# Mutating a minibinder against a Vibrio YhcH/YjgK/YiaL family protein

The binder covered a surface of strands and loops on a YhcH/YjgK/YiaL family protein from Vibrio, where leucines and a phenylalanine lay among acidic and basic side chains. All structures and effects on binding described here were computed, not measured.

Target sequence: MVVSSLNAMDRSKTLGQIIQHIINDGVDTYPNGLTEVSGSDVFVNRIRGQAKDVEDALVEVHDEYIDIHLVLSGKEKLGYSLRVNESEDELEKFVDDAKLSRHMSGEQFVILEQGNYCVFLPGEWHRPMLKALSDDHIVDKVVIKVRASLL

Starting binder, 94 residues: MSPSERNIRALDREIRLVEEEEEKEEKKGRGGSERGLILAEQRSKLLRARELVKNRNKEAAAEAKDLILEFANFAQSPSSPKYRRAMSLLRQLQ

A model of the two together, with the target as the first chain:
Amino acid sequence: MVVSSLNAMDRSKTLGQIIQHIINDGVDTYPNGLTEVSGSDVFVNRIRGQAKDVEDALVEVHDEYIDIHLVLSGKEKLGYSLRVNESEDELEKFVDDAKLSRHMSGEQFVILEQGNYCVFLPGEWHRPMLKALSDDHIVDKVVIKVRASLL
Amino acid sequence: MSPSERNIRALDREIRLVEEEEEKEEKKGRGGSERGLILAEQRSKLLRARELVKNRNKEAAAEAKDLILEFANFAQSPSSPKYRRAMSLLRQLQ
Repeated sequence: MVVSSLNAMDRSKTLGQIIQHIINDGVDTYPNGLTEVSGSDVFVNRIRGQAKDVEDALVEVHDEYIDIHLVLSGKEKLGYSLRVNESEDELEKFVDDAKLSRHMSGEQFVILEQGNYCVFLPGEWHRPMLKALSDDHIVDKVVIKVRASLL
Repeated sequence: MSPSERNIRALDREIRLVEEEEEKEEKKGRGGSERGLILAEQRSKLLRARELVKNRNKEAAAEAKDLILEFANFAQSPSSPKYRRAMSLLRQLQ
């Protein structure tokens, strides 16, 4: 898991080069939903939606892809857990590169602002789209998906 | 067939497919599992969108589109048949 900003991003690394390419492509012009950047190897999910209370937000984990959550405008609170396999149900299977749950053990939180990003590796559970403010608000973000086997 | 009838039929297909996934979980003895409950949430969003599509006002259409997009986001792959069908339905809505 990495939490950083575009201002501090290491562009000598493959992920930094990918993030920079997507920004240079005009990330704010991506339509809602999935856009392929490099076939199925790199794609972007543009999300603009209502921030949720914790009880309304699901946790997720991936097997094939690295998640890069980049806030374009507004604020997003994310839950995460550094405890590998604690909330994993061995009978659950990945469907469309996801397992979903309502519960995550050892949950910690980070708040991302515009130009901040968080990298989740396969196996790292996270709860996106949380309210960072007491009032209702919109999160405008992209999730950049990079096939982990490329790295 | 009218645009509304076409949209309702597409939503009914998606609802049936989610119900089939729910049934598979039940047959594995996992009907009350977290996955089963999350599938029920997906079905609930589609059922609400189906109701809203019958109502031709702009607010109902916008809410239906939001619900279908939320449903599509349960699929994390652009090659997912679920994702492709949900996005096709979004393009059909006004």

The binder initially engaged this surface through helices 2, 3 and 4 and nearby loops. Each mutant was built on the running best, and only improvements were carried forward. Residues belong to the binder unless marked as the target's.

## Mutant 1

In simulations, the mutant with E to Y at position 34, F to H at 74, S to F at 77 and Y to M at 83 was predicted to bind far less favorably than the starting design. F74 had rested against target L58 and L100, and Y83 against target L34. Both hydrophobic contacts may have suffered, but no reliable pose emerged.

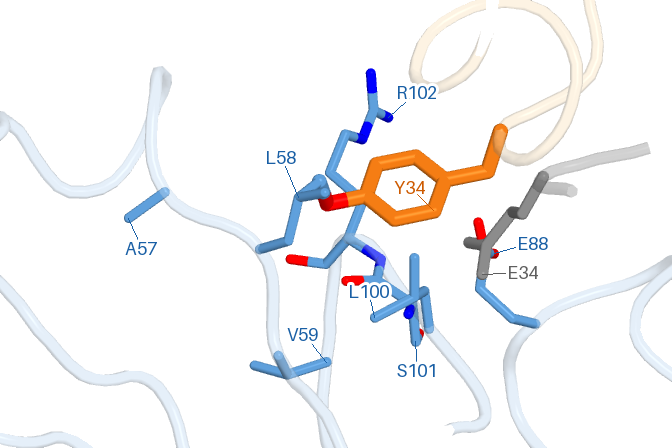
E to Y at 34 near target L58, L100 and S101, with the old side chain gray, the new orange and target residues blue. Throughout, dashed lines are the polar contacts of just the one model drawn; the description keeps to bonds found in a majority of the models.

## Mutant 2

With L to E at position 37 and L to N at 69, predicted association was favored, making this the running best. Position 69, in helix 3, lost its contact with target N32. Elsewhere, I38 reached target R102 and E70 formed a salt bridge with target K52, so the benefit may have been indirect.

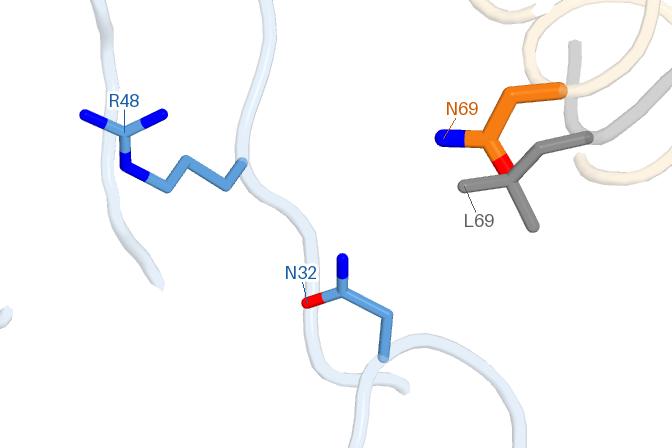
L to N at 69, with target N32 and R48.

## Mutant 3

Adding I to S at position 38 and Y to L at 83 was expected to weaken binding greatly. The mutant could not be placed confidently. In helix 2, I38 had covered target L58 and L100, which a small, polar serine would probably shield poorly.

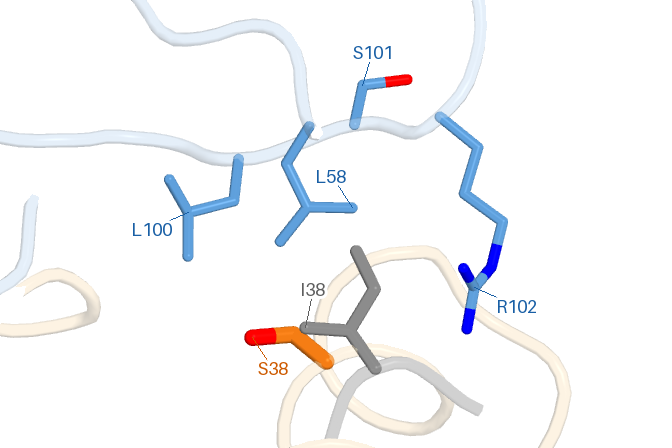
I to S at 38, overlaid on the earlier pose, near target L58 and L100.

## Mutant 4

The mutant with Q to E at position 76 and P to H at 78 was computed to bind far less favorably. Q76 had hydrogen-bonded to target E60 and K145, while P78 lay against target L34, E36 and F43. Charge repulsion or a loosened loop could be responsible, though the new geometry was uncertain.

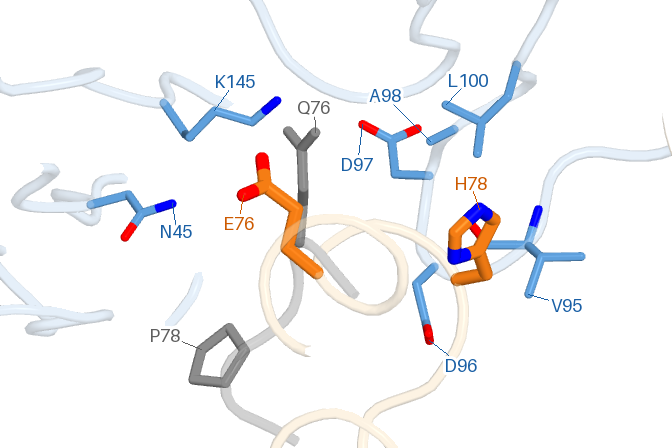
Q to E at 76 and P to H at 78, overlaid on the earlier pose, near target D96 and K145.

## Mutant 5

For the binder carrying E to R at position 34, Q to N at 76 and S to A at both 77 and 80, predicted association was strongly disfavored. No dependable complex emerged. The mutations put hydrogen bonds at risk, including E34 to target S101 and S80 to target D96.

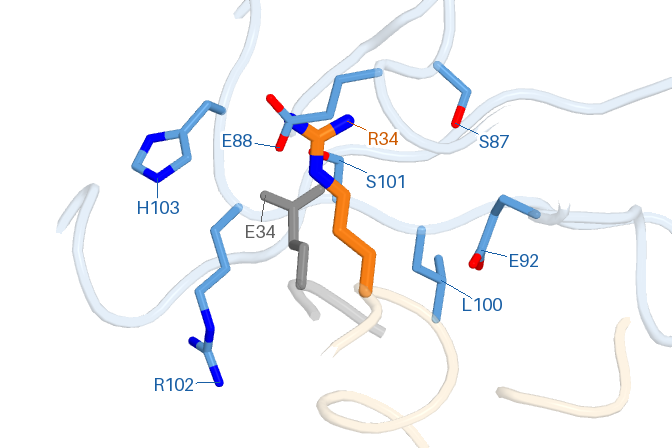
E to R at 34, near target S101 and R102.

## Mutant 6

Adding E to V at position 70 and F to I at 74 was predicted to make binding much weaker. The pose was unresolved, but valine could not keep the salt bridge to target K52, and isoleucine may have fallen short of target L58 and L100.

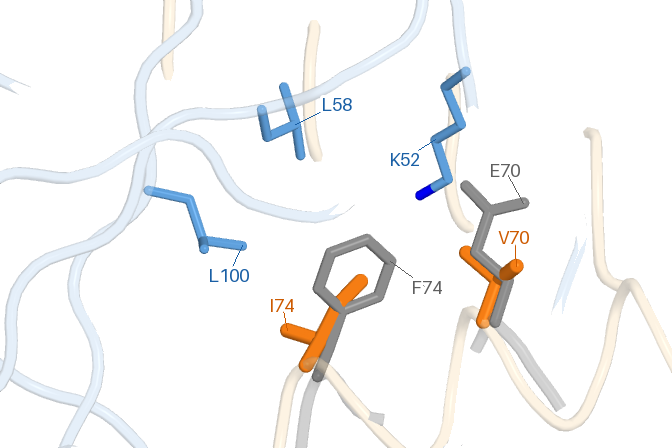
F to I at 74 and E to V at 70, with target K52, L58 and L100.

## Mutant 7

In simulations, E to T at position 34, S to H at 80 and Y to I at 83 gave far less favorable predicted binding. The old residues had hydrogen-bonded to target S101, D96 and L34, respectively. Disrupting these bonds may explain why no convincing placement appeared.

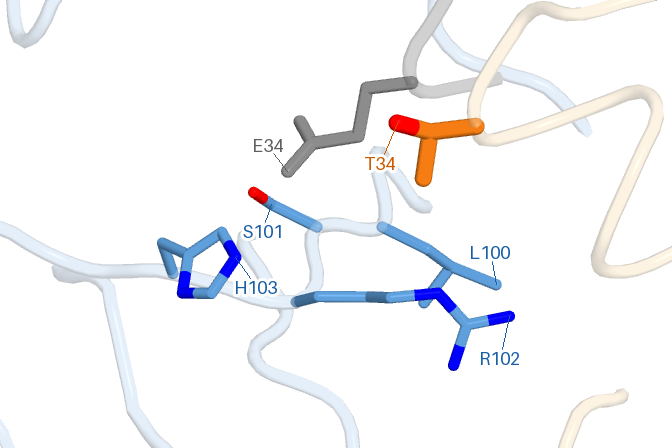
E to T at 34, near target S101 and R102.

## Mutant 8

With R to I at position 35, E to G at 37 and S to E at 80, computed association was heavily disfavored. Without a trustworthy pose, the causes remained conjectural: glycine could destabilize helix 2, and glutamate could repel target D96, the former partner of S80.

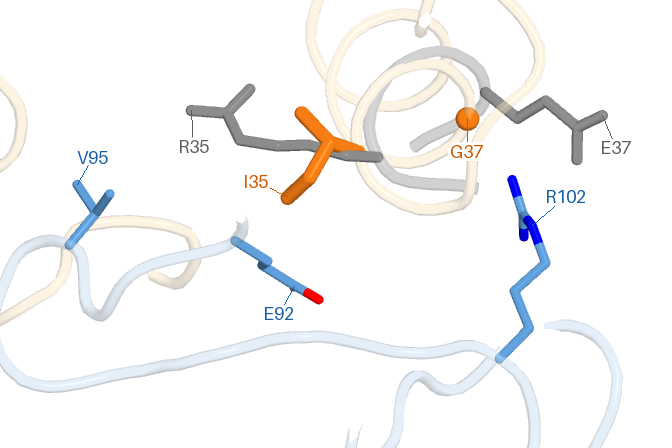
R to I at 35 and E to G at 37, overlaid on the earlier pose, with target E92, V95 and R102.

## Mutant 9

Adding N to Y at position 73, A to Y at 75, Q to Y at 76 and Y to F at 83 was expected to weaken binding. The binder shifted and Y73 met target I47, but positions 76 and 83 lost their hydrogen bonds. Aromatic bulk apparently did not compensate.

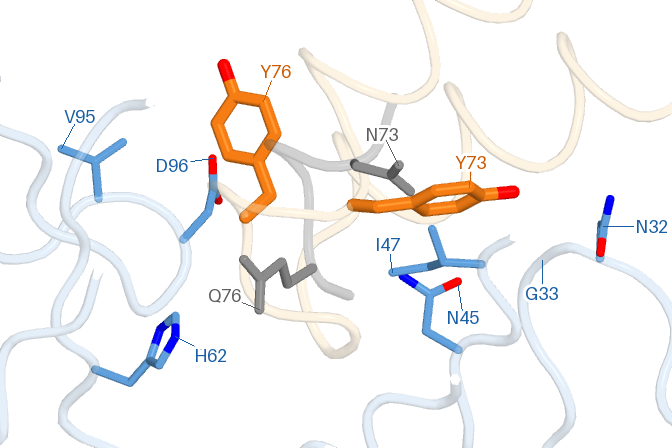
Q to Y at 76 and N to Y at 73, near target I47 and D96.

## Mutant 10

The mutant with E to A at position 34, I to D at 38, N to M at 69 and N to A at 73 was predicted to bind more favorably and became the running best. In a shifted pose, A34 nestled against target L58, L100 and S101, D38 touched target L100, and M69 met target N32 and G33.

The G32 and S33 backbones gained hydrogen bonds to target R102, and R30 paired with target E92, although E41 and E70 lost their salt bridges. The small alanine may have let helix 2 settle closer, but no mutation was tested alone.

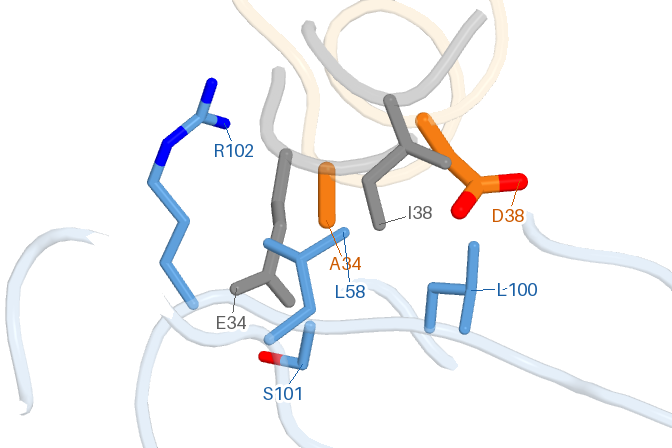
E to A at 34 and I to D at 38, with the old binder overlaid on the new pose, near target L58 and L100.

## Mutant 11

For the binder carrying R to M at position 35, E to L at 37, D to L at 38 and A to N at 73, predicted association was strongly disfavored. In the running best, R35 paired with target E92 and E37 with target R102. Neutral replacements could not make these salt bridges, perhaps explaining the lack of a reliable pose.

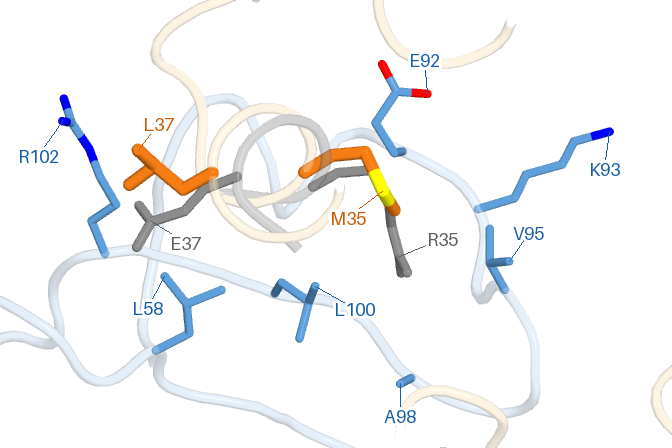
R to M at 35 and E to L at 37, near target E92 and R102.

## Mutant 12

Adding G to A at position 36, M to N at 69 and A to I at 75 was predicted to tighten binding, and all were kept. I75 packed against target D96, which alanine had only grazed, and N69 stayed against target G33. Q76 gained a main-chain hydrogen bond with target D96, and R35 bonded to the backbone of target K93. A36 made no lasting contact but may have steadied helix 2.

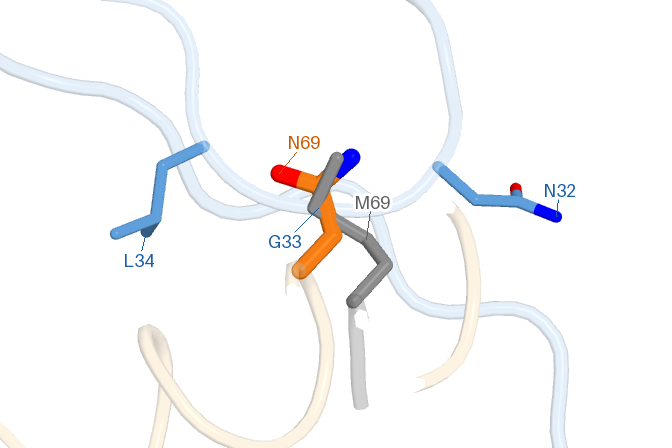
M to N at 69, with target N32, G33 and L34.

## Mutant 13

In simulations, R to S at position 35, E to A at 37 and P to N at 78 gave far less favorable predicted binding. Placement was uncertain. Likely costs were the salt bridges from helix 2 and the fit of proline against target S40, F43 and Y65.

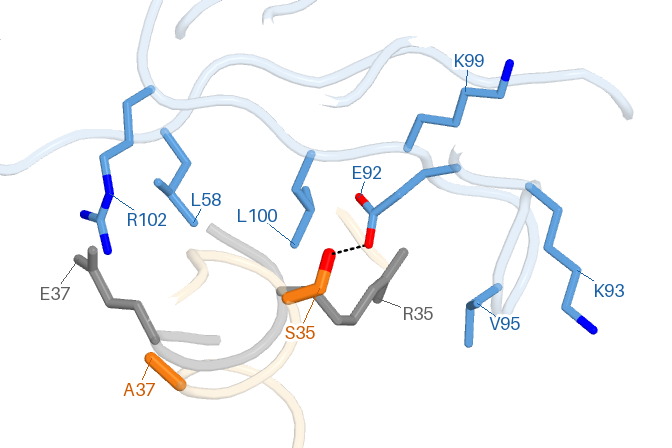
R to S at 35 and E to A at 37, near target E92 and R102.

## Mutant 14

With A to E at position 34, N to M at 69 and A to N at 73, modelled association was heavily disfavored, and no clear pose emerged. Each residue had appeared in an earlier running best, so context seemed to matter. Glutamate may no longer have fitted where A34 met the target's leucines.

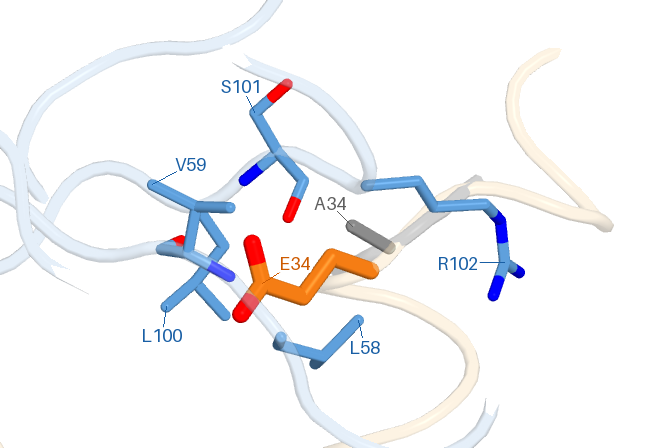
A to E at 34, overlaid on the earlier pose, near target L58, L100 and S101.

## Mutant 15

Adding R to K at position 30, R to S at 35 and Q to E at 76 was expected to make binding much weaker. K30 kept the salt bridge to target E92 but lost target D89 and L91, while S35 gave up arginine's network. E76 paired with target K145 and hydrogen-bonded to target H62, but sat near target E60, probably suffering repulsion.

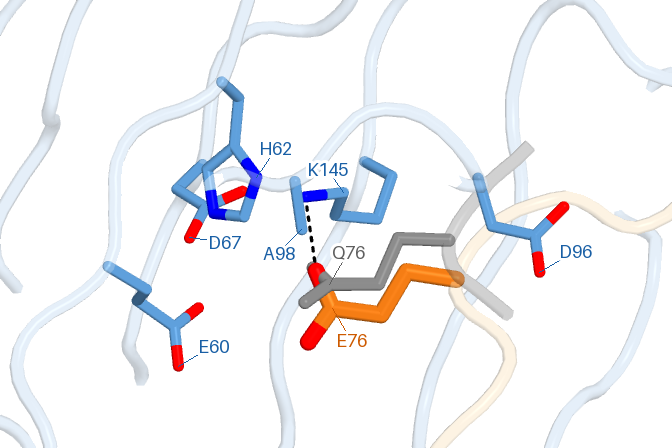
Q to E at 76, near target E60, H62 and K145.

## Mutant 16

The mutant with G to F at position 32 and R to F at 35 was computed to bind far less favorably. F32 preserved the backbone bond to target R102, whereas F35 touched only target V95. This suggested that bulk could not replace arginine's charge and hydrogen bonds, though losing the flexible glycine may also have hurt.

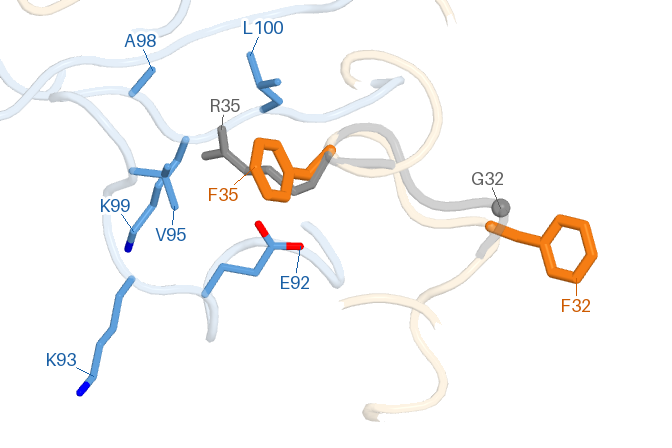
R to F at 35 and G to F at 32, with target E92, V95 and L100.

## Mutant 17

For the binder carrying E to L at position 25, K to Y at 45 and F to Y at 71, predicted association was favored, giving a new running best. None of these helical positions steadily touched the target before or after, so contacts did not explain the gain.

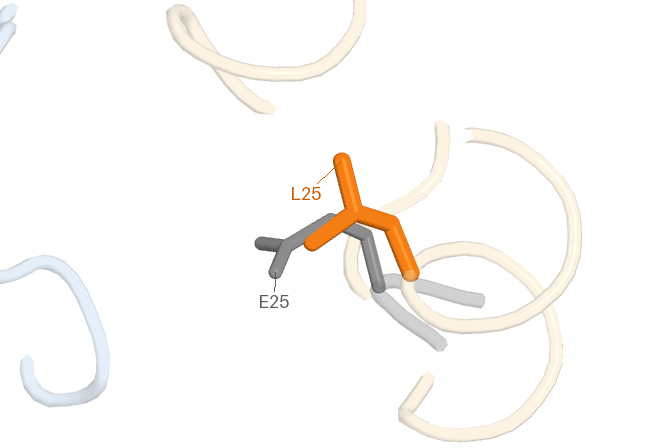
E to L at 25, with no target residue close enough to draw.

## Mutant 18

Adding E to L at position 37 and D to I at 38 was predicted to weaken binding sharply. I38 reached target L58 as well as L100, but L37 merely leaned on target R102, without the salt bridge. Hydrogen bonds from S33 to target R102 and R35 to target K93 also vanished. The polar losses apparently outweighed any hydrophobic gain.

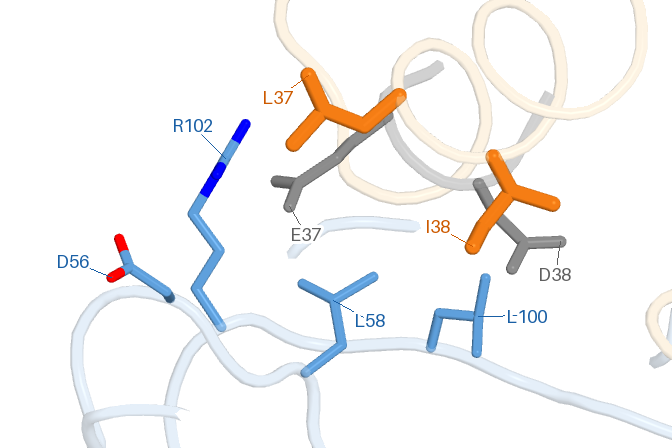
D to I at 38 and E to L at 37, near target L58, L100 and R102.

## What the target wants from a binder

Mutant 17 was the best overall, with far better predicted binding than the start. It accumulated the changes from mutants 2, 10, 12 and 17.

Final sequence: MSPSERNIRALDREIRLVEEEEEKLEKKGRGGSARAEDLAEQRSYLLRARELVKNRNKEAAAEAKDLINEYAAFIQSPSSPKYRRAMSLLRQLQ

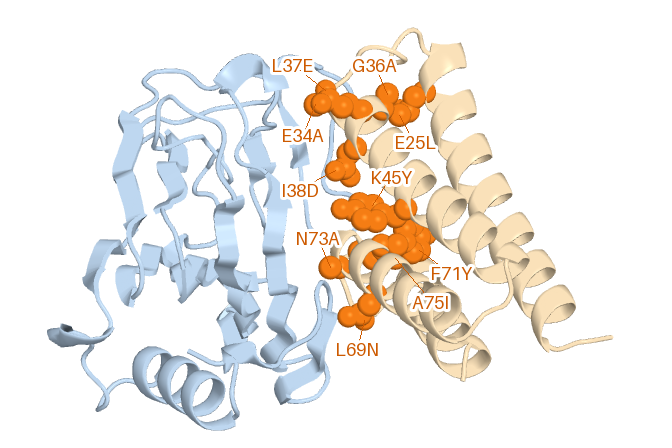
The final complex, with the target pale blue, the binder pale orange and side chains that differ from the start as orange spheres.

Because mutations came in groups, preferences at single positions remain inferences. Around helix 2, the predictions favored complementary charges surrounding a small side chain: R30 and R35 facing the target loop bearing D89 and E92, E37 facing target R102, and A34 against target L58 and L100. The G32 and S33 backbones also held target R102.

Further along, the favored design placed compact N69 and A73 against target G33 and L34, I75 and the hydrogen-bonding S80 at target D96, and neutral, polar Q76 at target K145. The rings of P78 and Y83 covered target F43 and L34, respectively.

In this pose, the predictions argued against combinations that removed the charge at 35 or 37, enlarged 34 and 73, put an acid at 76 or replaced P78.